# Shaping a Helical Minibinder Against a 2Fe-2S Ferredoxin

The target was a 2Fe-2S ferredoxin, a member of a family of small iron-sulfur proteins that carry electrons.

Target sequence: MSDADTDVWDVTIEIPADADLEEAGETHTIRVGSEEYILAAAREQGLWVPADCQQGWCITCAATVLEGDVDQSDAKRYYSEDADADFALICTAKPNSDVTLKVGAHEELLRHRADTDRPPGSSKL

The binder was a minibinder of 66 residues that faced the target with two helices.

Starting sequence: SRRQFRRIYRRLFRVQHRQFMEYVRLLLEKKGSFSRRERRKLREEYRNMLKPVRENAKWHYRLLNQ

Modelled complex:
């Protein structure tokens, strides 16, 4: 059976009640492989969480990780300070466990970036 | 088309510009003012923010036209 050879996790996505989305206040659980991006998996199931760059250097797709672990190695601008505060950029986040996250965290991450002197966007190119 | 690419580029630029300016606003609220060195650093970061926008717009353009 393919599940024995592949890690697939439950990713629970909480959408804030005050989000500017039709799905505001809803909670969705999706199955995501350990090599799949959480954003892409959500969108395949019709959950259109906001994103802009989709390459992990802007903050539009920011989420707070409430439980579990994500791999952010593909993100182009993701700081250790972001990880320490449990932020994820879900356009390039892959699950390493069952995960619960709350989307719509871009304002919180921006405030965190200002508090840690880490500008949004990428300067590495 | 060139018009499609320009629309993608402009949209991504506006997003990044807004995020950077809001970041600057938040910094100013906390610091009260910026030194000459801090202003230079902020201008440099703004210019660096623009570097990936063109490549990201190309990436989006290719996705829409595949």
């Amino acid at each position: 059976m393919s599940d024995a050879d592949t890690d697939v996790w439950d990713v629970t996505i909480e959408i804030p009640a005050d989000a500017d989305l039709e799905e505001a206040g809803e909670t969705h659980t999706i199955r995501v492989g350990s090599e799949e991006y959480i954003l892409a998996a959500a969108r395949e199931q019709g959950l259109w969480v906001p994103a802009d760059c989709q390459q992990g250097w802007c903050i539009t797709c920011a989420a707070t990780v409430l439980e579990g672990d994500v791999d952010q190695s593909d993100a182009k601008r993701y700081y250790s300070e972001d990880a320490d505060a449990d932020f994820a950029l879900i356009c390039t986040a892959k699950p390493n466990s069952d995960v619960t996250l709350k989307v719509g965290a871009h304002e919180e991450l921006l405030r965190h970036r200002a508090d840690t002197d880490r500008p949004p966007g990428s300067s590495k190119l | 088309s060139r018009r499609q690419f320009r629309r993608i580029y402009r949209r991504l630029f506006r997003v990044q510009h807004r995020q950077f300016m809001e970041y600057v606003r938040l910094l100013l609220e906390k610091k009260g003012s910026f030194s000459r060195r801090e202003r230079r650093k902020l201008r440099e970061e703004y210019r660096n923010m623009l570097k990936p926008v063109r490549e990201n717009a190309k990436w989006h353009y290719r996705l829409l036209n595949q």

The site on the target had three parts. A loop from Asp52 to Thr60 offered polar groups around the aromatic ring of Trp57. A helix presented Leu110, Arg111, Arg113, Ala114 and Asp115. Beyond it, a tail ran from Asp117 through Pro119 and Pro120 to Leu125.

All structures and binding outcomes described here came from computation rather than experiment. Each variant was made by mutating the parent, meaning the best binder up to that point, and was compared with it.

## Around the target's loop and tail

The first variant combined P52Y and W59T. Binder Pro52 had rested against target Trp57, Ser122 and Leu125, and binder Trp59 against target Gln54 and Gln55. With these mutations, binding was expected to decrease relative to the parent. Tyr52 kept target Trp57 but exchanged the tail for Lys76, while Thr59 made no lasting contact and binder His60 lost part of its hold on the loop. Either mutation could have been responsible.

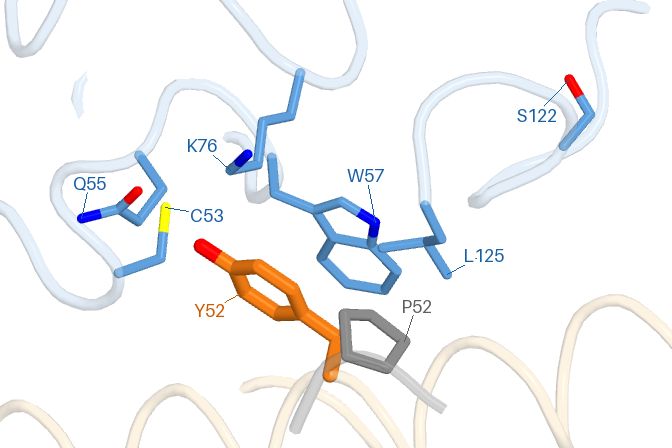
P52Y near target Trp57, Lys76 and Leu125, with the old side chain in gray, the new one in orange and target residues in blue. Dashes in these pictures mark polar contacts in a single prediction; the text counts only contacts that most of the models share.

P52S and W59S placed serines at the same two positions, facing the target's loop and tail. This variant's predicted affinity sank far below the parent's. It could not be placed reliably on the target, so its contacts were unknown. Replacing two rings with small polar groups may have removed too much packing surface.

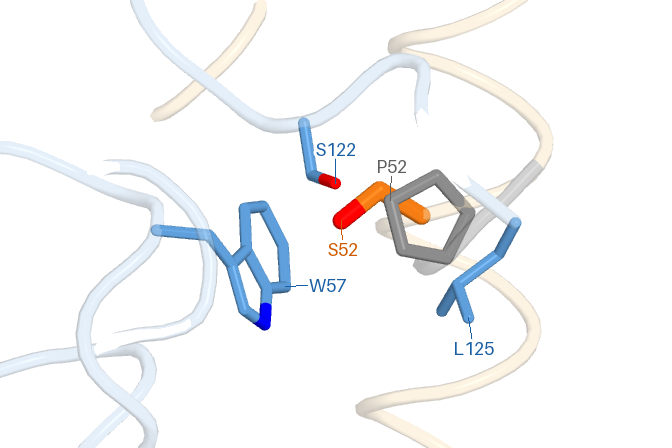
P52S, with the variant laid onto the earlier design's pose, beside target Trp57, Ser122 and Leu125.

Q19H was paired with K51R. Binder Gln19 had touched target Ile59 and Pro120 and hydrogen-bonded to Thr60, while binder Lys51 had met target Leu125. Carrying both mutations, the binder was predicted to bind like the parent, which was retained. His19 kept only target Ile59, and Arg51 had no consistent partner. A new hydrogen bond from binder Lys30 to the backbone of target Asp115 may have offset these losses.

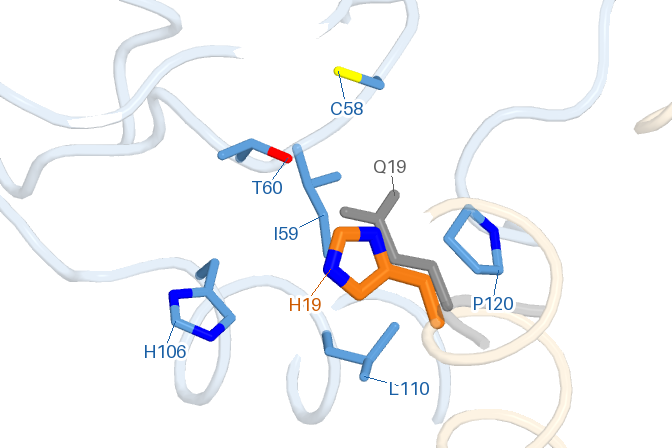
Q19H beside target Ile59, Thr60 and Pro120.

Y23R and P52V altered both binder helices. Tyr23 had lain across target Arg113, Ala114 and Arg118 through Pro120, and Pro52 between target Trp57 and the tail. In the prediction, the pair seemed strongly unfavorable to binding. No dependable bound arrangement emerged. Exchanging an aromatic ring for a positive charge near two target arginines was a plausible cause, although the valine's share was unknown.

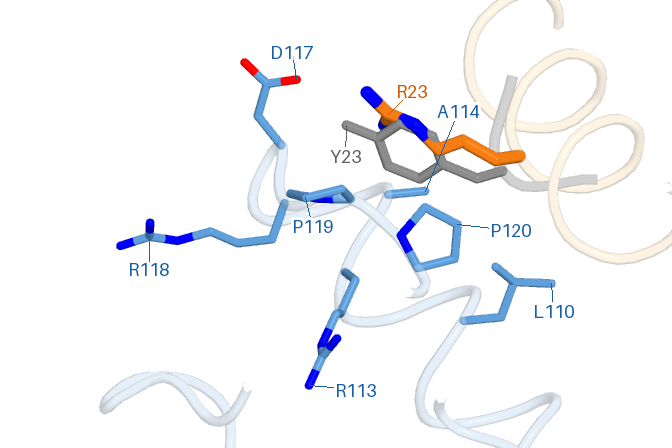
Y23R among target Arg113, Ala114, Arg118, Pro119 and Pro120.

N48G removed a binder side chain that had only grazed target Ser122 and Ser123. Binding was expected to increase, and the variant became the parent. Gly48 itself merely brushed target Ser123, but salt bridges appeared from binder Lys30 to target Asp117 and from binder Glu45 to target Arg77. Glycine usually destabilizes a helix, yet here the space it freed may have let the partners settle together differently.

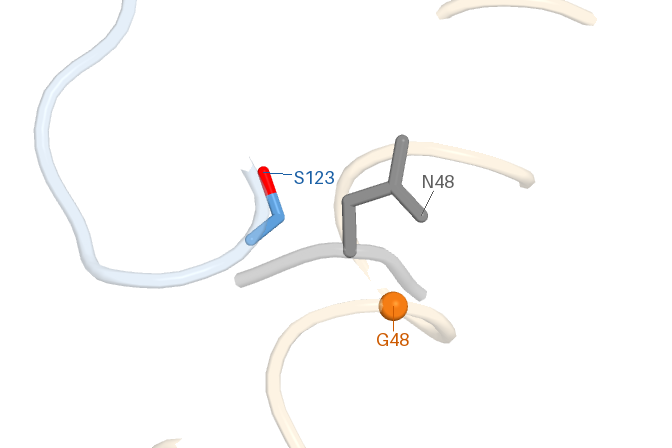
N48G next to target Ser123.

Q16F and P52N came next. In the new parent, binder Gln16 had touched target Trp57 and Gly121 and hydrogen-bonded to the Ser122 backbone, while binder Pro52 had met target Ser122 and Leu125. The variant's predicted affinity rose above the parent's, and both mutations were carried forward. Phe16 nestled among target Cys53, Trp57, Cys58 and Gly121, a largely nonpolar patch that probably suited its ring. Asn52 touched target Trp57 and hydrogen-bonded to the Gly121 backbone, so either mutation might have supplied the gain.

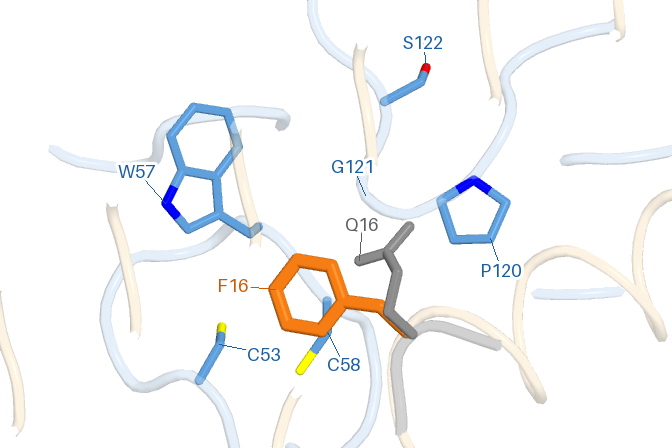
Q16F among target Cys53, Trp57, Cys58 and Gly121.

## The acidic residues and the polar face of the loop

V15K and E22M changed binder Val15, which had leaned on target Asp52, and binder Glu22, which had leaned on target Leu110. Carrying them, the binder was predicted to bind far worse than the parent. Met22 preserved the leucine contact. Lys15 formed a salt bridge with target Asp52, but binder Arg11 lost its own, and binder Phe16 parted from target Cys53 and Trp57. The lysine apparently traded one ion pair for another while disturbing nearby packing.

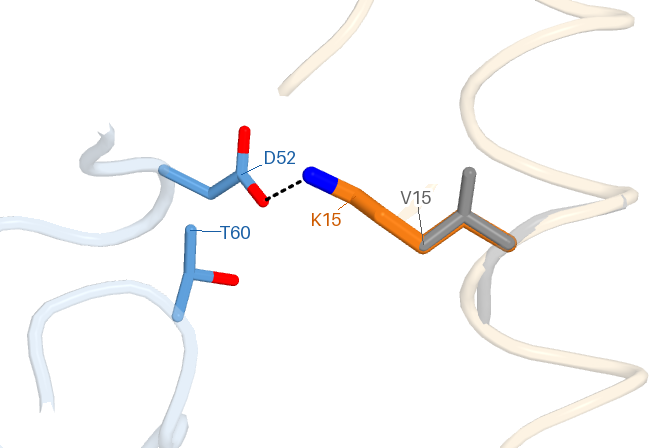
V15K, with the old binder laid onto the new pose, near target Asp52 and Thr60.

V15I and F16I replaced the valine beside target Asp52 and the phenylalanine in the patch around target Trp57. Together they appeared highly unfavorable to computed binding. Ile15 still met the aspartate, whereas Ile16 kept target Trp57 and Cys58 but no longer reached Cys53 or Gly121. A short, branched side chain may have covered this patch less well than a ring, though neither mutation was tested alone.

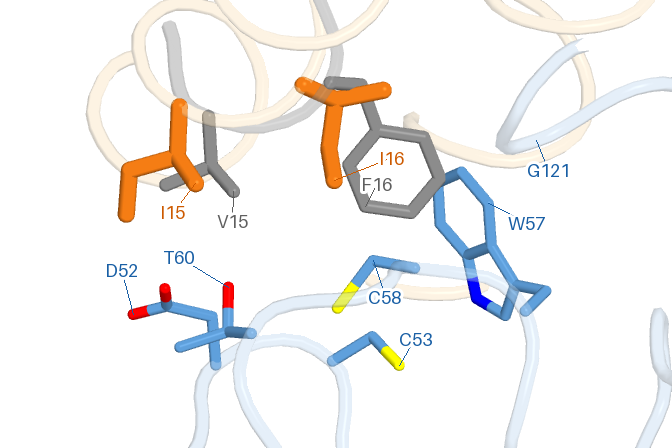
F16I and V15I near target Asp52, Cys53, Trp57 and Cys58.

K30R was combined with W59L. Binder Lys30 had formed a salt bridge with target Asp115, and binder Trp59 had covered target Gln54 and Gln55. Binding was expected to decrease sharply relative to the parent. Arg30 moved its salt bridge to target Asp117 and hydrogen-bonded to the Ala114 backbone, while Leu59 retained only target Gln55. Binder Phe20, Leu27 and Met49 also lost contacts, suggesting that the new polar interactions did not repay the lost packing.

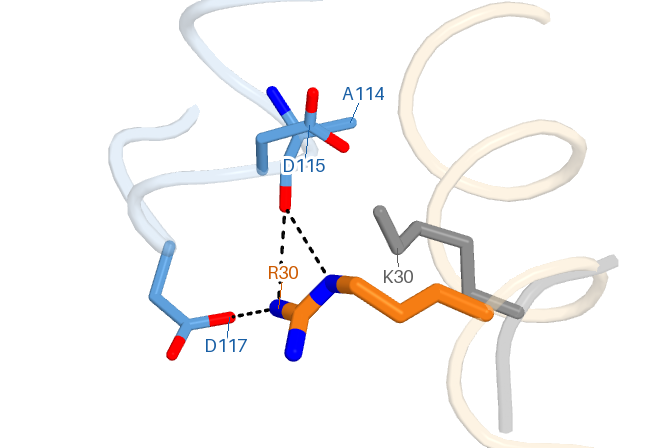
K30R beside target Ala114, Asp115 and Asp117.

N56E changed binder Asn56, which had sat against target Cys53 and Trp57 and hydrogen-bonded to Gln55 and the Cys53 backbone. The variant's modelled affinity fell far below the parent's. Glu56 hydrogen-bonded to target Gln55 and Trp57, but the backbone bond was gone. Unlike an amide, a charged carboxylate cannot donate a hydrogen bond, which, together with the longer side chain, may explain the poor fit.

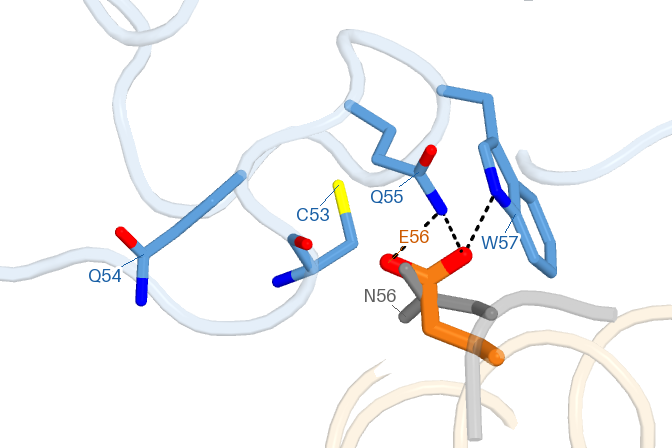
N56E against target Cys53, Gln54, Gln55 and Trp57.

## The target's helix and tail

E22M returned, now with E45K. Binder Glu22 had touched target Leu110, and binder Glu45 target Pro119. With both mutations, the binder was predicted to bind much like the parent, and neither was kept. Met22 stayed on the leucine, while Lys45 added contacts with target Ser122 and Leu125. This apparent tolerance of methionine pointed to V15K as the likelier source of the earlier loss.

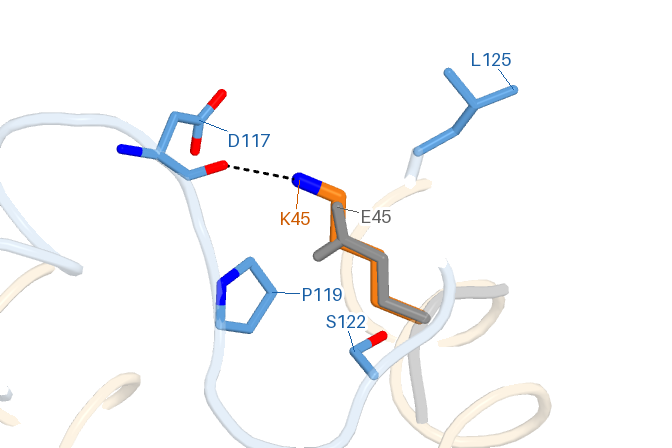
E45K near target Asp117, Pro119, Ser122 and Leu125.

N52L replaced the binder asparagine that had touched target Trp57 and bonded to the Gly121 backbone. Placed in the parent, it seemed very unfavorable to predicted binding. Leu52 kept target Trp57 and reached Lys76 and Arg77, while binder Phe16 lost target Cys53, Cys58 and Gly121. The hydrogen bond disappeared too, but the wider rearrangement suggested that leucine's bulk had displaced useful packing.

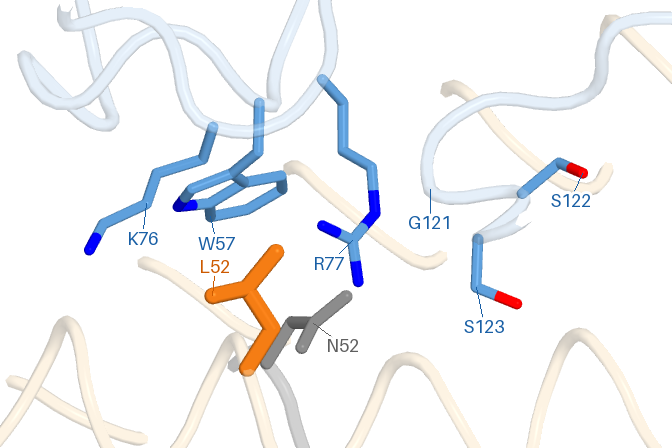
N52L among target Trp57, Lys76, Arg77 and Gly121.

Y23W was paired with E45Q. Binder Tyr23 had spanned target Arg113, Ala114 and Asp117 through Pro120, and binder Glu45 had touched target Pro119. Binding was expected to increase, and this variant became the parent. Trp23 retained the tyrosine's partners, added target Leu110, and hydrogen-bonded to the backbones of Arg113 and Arg118. Gln45 stayed on the proline, and binder Lys41 gained a salt bridge to target Asp117. The larger ring probably filled the junction of helix and tail more fully, although its contribution was not isolated.

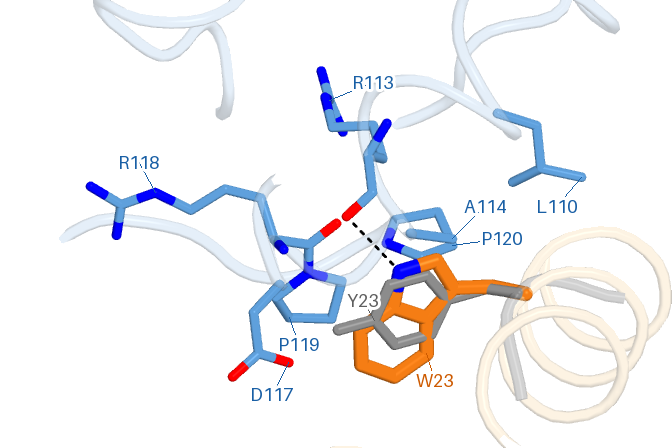
Y23W among target Leu110, Arg113, Arg118, Pro119 and Pro120.

L26Y altered binder Leu26, which had lain against target Leu110, Arg111 and Ala114. The variant's computed affinity dropped far below the parent's. Tyr26 kept all these neighbors and added a hydrogen bond to target Arg111, so the contacts did not explain the result.

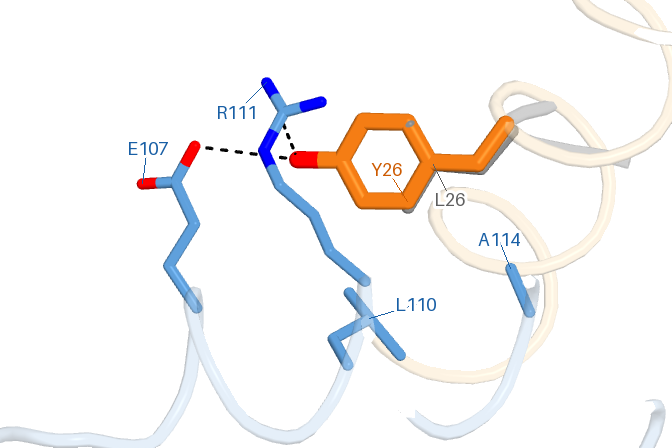
L26Y beside target Glu107, Leu110, Arg111 and Ala114.

## The loop backbone and the surroundings of target Trp57

Q19M and H60W changed two hydrogen-bonding residues. Binder Gln19 had bonded to target Thr60 and the Ile59 backbone, while binder His60 had bonded to the target Cys53 backbone and touched Gln54. Carrying the pair, the binder was predicted to bind much more weakly than the parent. Met19 lay against target Cys58, Ile59 and Pro120, and Trp60 against target Gln54, but neither formed a hydrogen bond. Packing alone was apparently a poor substitute at one or both positions.

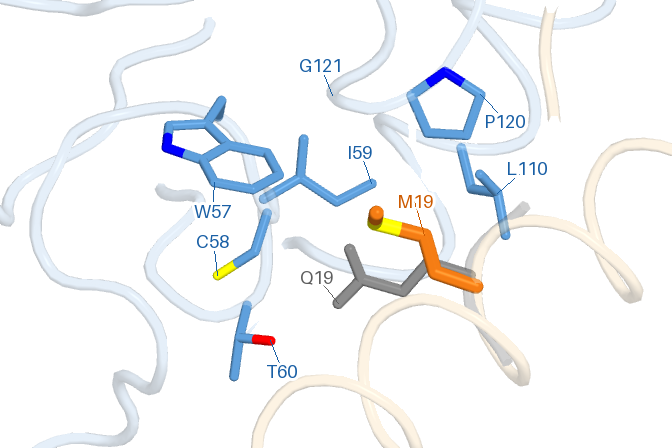
Q19M near target Cys58, Ile59, Thr60 and Pro120.

V15G and F16Y revisited binder Val15, beside target Asp52, and binder Phe16, then touching target Cys53, Trp57 and Gly121. The combination seemed strongly unfavorable to modelled binding. Gly15 had no stable partner. Tyr16 gained a hydrogen bond to the target Cys53 backbone but left Gly121, and binder Gln19 and Trp23 each lost a bond to the target backbone. Glycine may have loosened the helix, or the added hydroxyl may have shifted the ring.

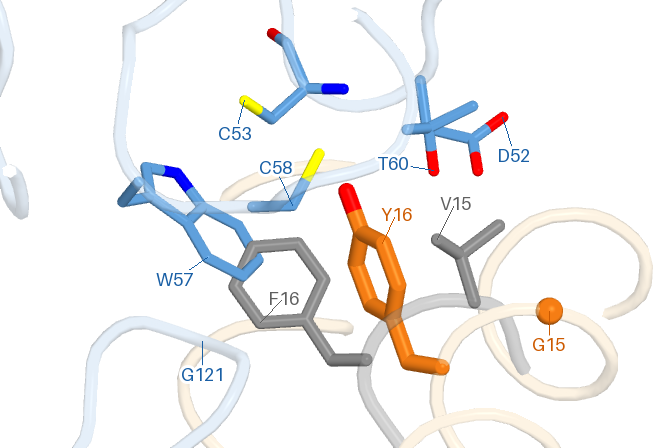
F16Y and V15G near target Asp52, Cys53, Trp57 and Cys58.

N56R replaced the binder asparagine that had bonded to target Gln55 and the Cys53 backbone. Binding was expected to decrease greatly relative to the parent. Arg56 kept target Gln55 and Trp57 but lost Cys53, and binder Trp59 and His60 both left target Gln54. Longer residues of either charge had now fared poorly here, which implied that asparagine's short reach and backbone bond mattered.

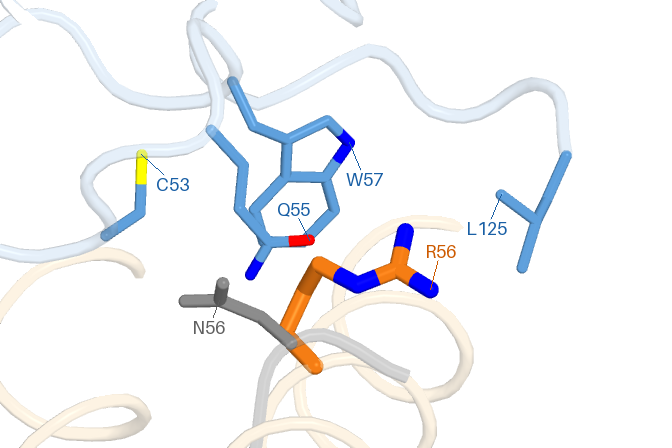
N56R near target Cys53, Gln55, Trp57 and Leu125.

E38K was combined with N52A. Binder Glu38 had lacked a regular partner, while binder Asn52 had touched target Trp57 and bonded to the Gly121 backbone. The variant's predicted affinity rose above the parent's, and both mutations were kept. Lys38 took over the salt bridge to target Asp117 from binder Lys41, and binder Glu44 gained one to target Lys124. Ala52 still touched target Trp57, so the asparagine's hydrogen bond appeared dispensable, though the gain could not be assigned to either mutation.

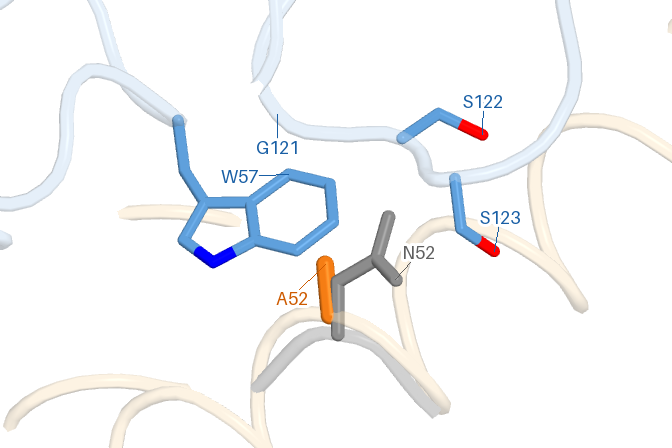
N52A beside target Trp57, Gly121, Ser122 and Ser123.

## The interface as a whole

This last variant was the best design. It carried Q16F, Y23W, E38K, E45Q, N48G and P52A relative to the start, and was predicted to bind far better, through a confidently modelled interface.

Final sequence: SRRQFRRIYRRLFRVFHRQFMEWVRLLLEKKGSFSRRKRRKLREQYRGMLKAVRENAKWHYRLLNQ

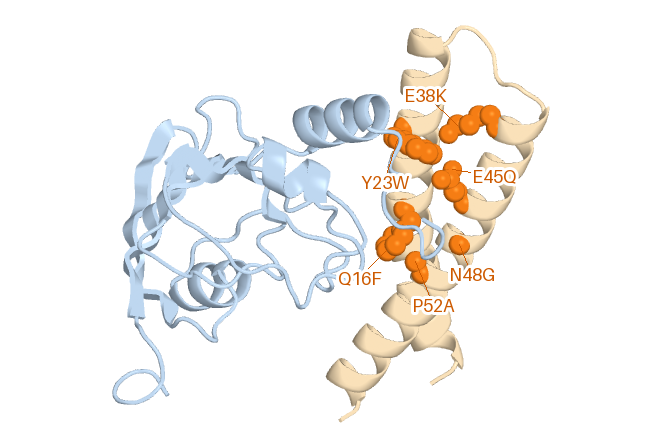
The final complex, with the target in pale blue, the binder in pale orange and side chains that differ from the start as orange spheres.

The predictions favored designs with two aromatic anchors on the binder's first helix: Phe16 beside target Trp57, and Trp23 where the target's helix met its tail. Around them, they favored keeping the aliphatic Val15 and Leu26. Along the target loop, they favored hydrogen bonds from binder Asn56 and, less certainly, Gln19 and His60. Every variant lacking binder Trp59 fared worse, although each carried a second mutation.

On the binder's second helix, the predictions favored glycine at position 48 and a compact residue, alanine or asparagine, at 52. The best design also set binder Lys30 and Lys38 opposite target Asp115 and Asp117, while binder positions 22 and 45 seemed tolerant. The clearest things to avoid were long charged side chains at 56, leucine at 52 and tyrosine at 26; paired mutations also argued against losing the rings at 16 and 23. An added hydrogen bond or salt bridge was no assurance of better predicted binding, especially when it came at the expense of existing packing.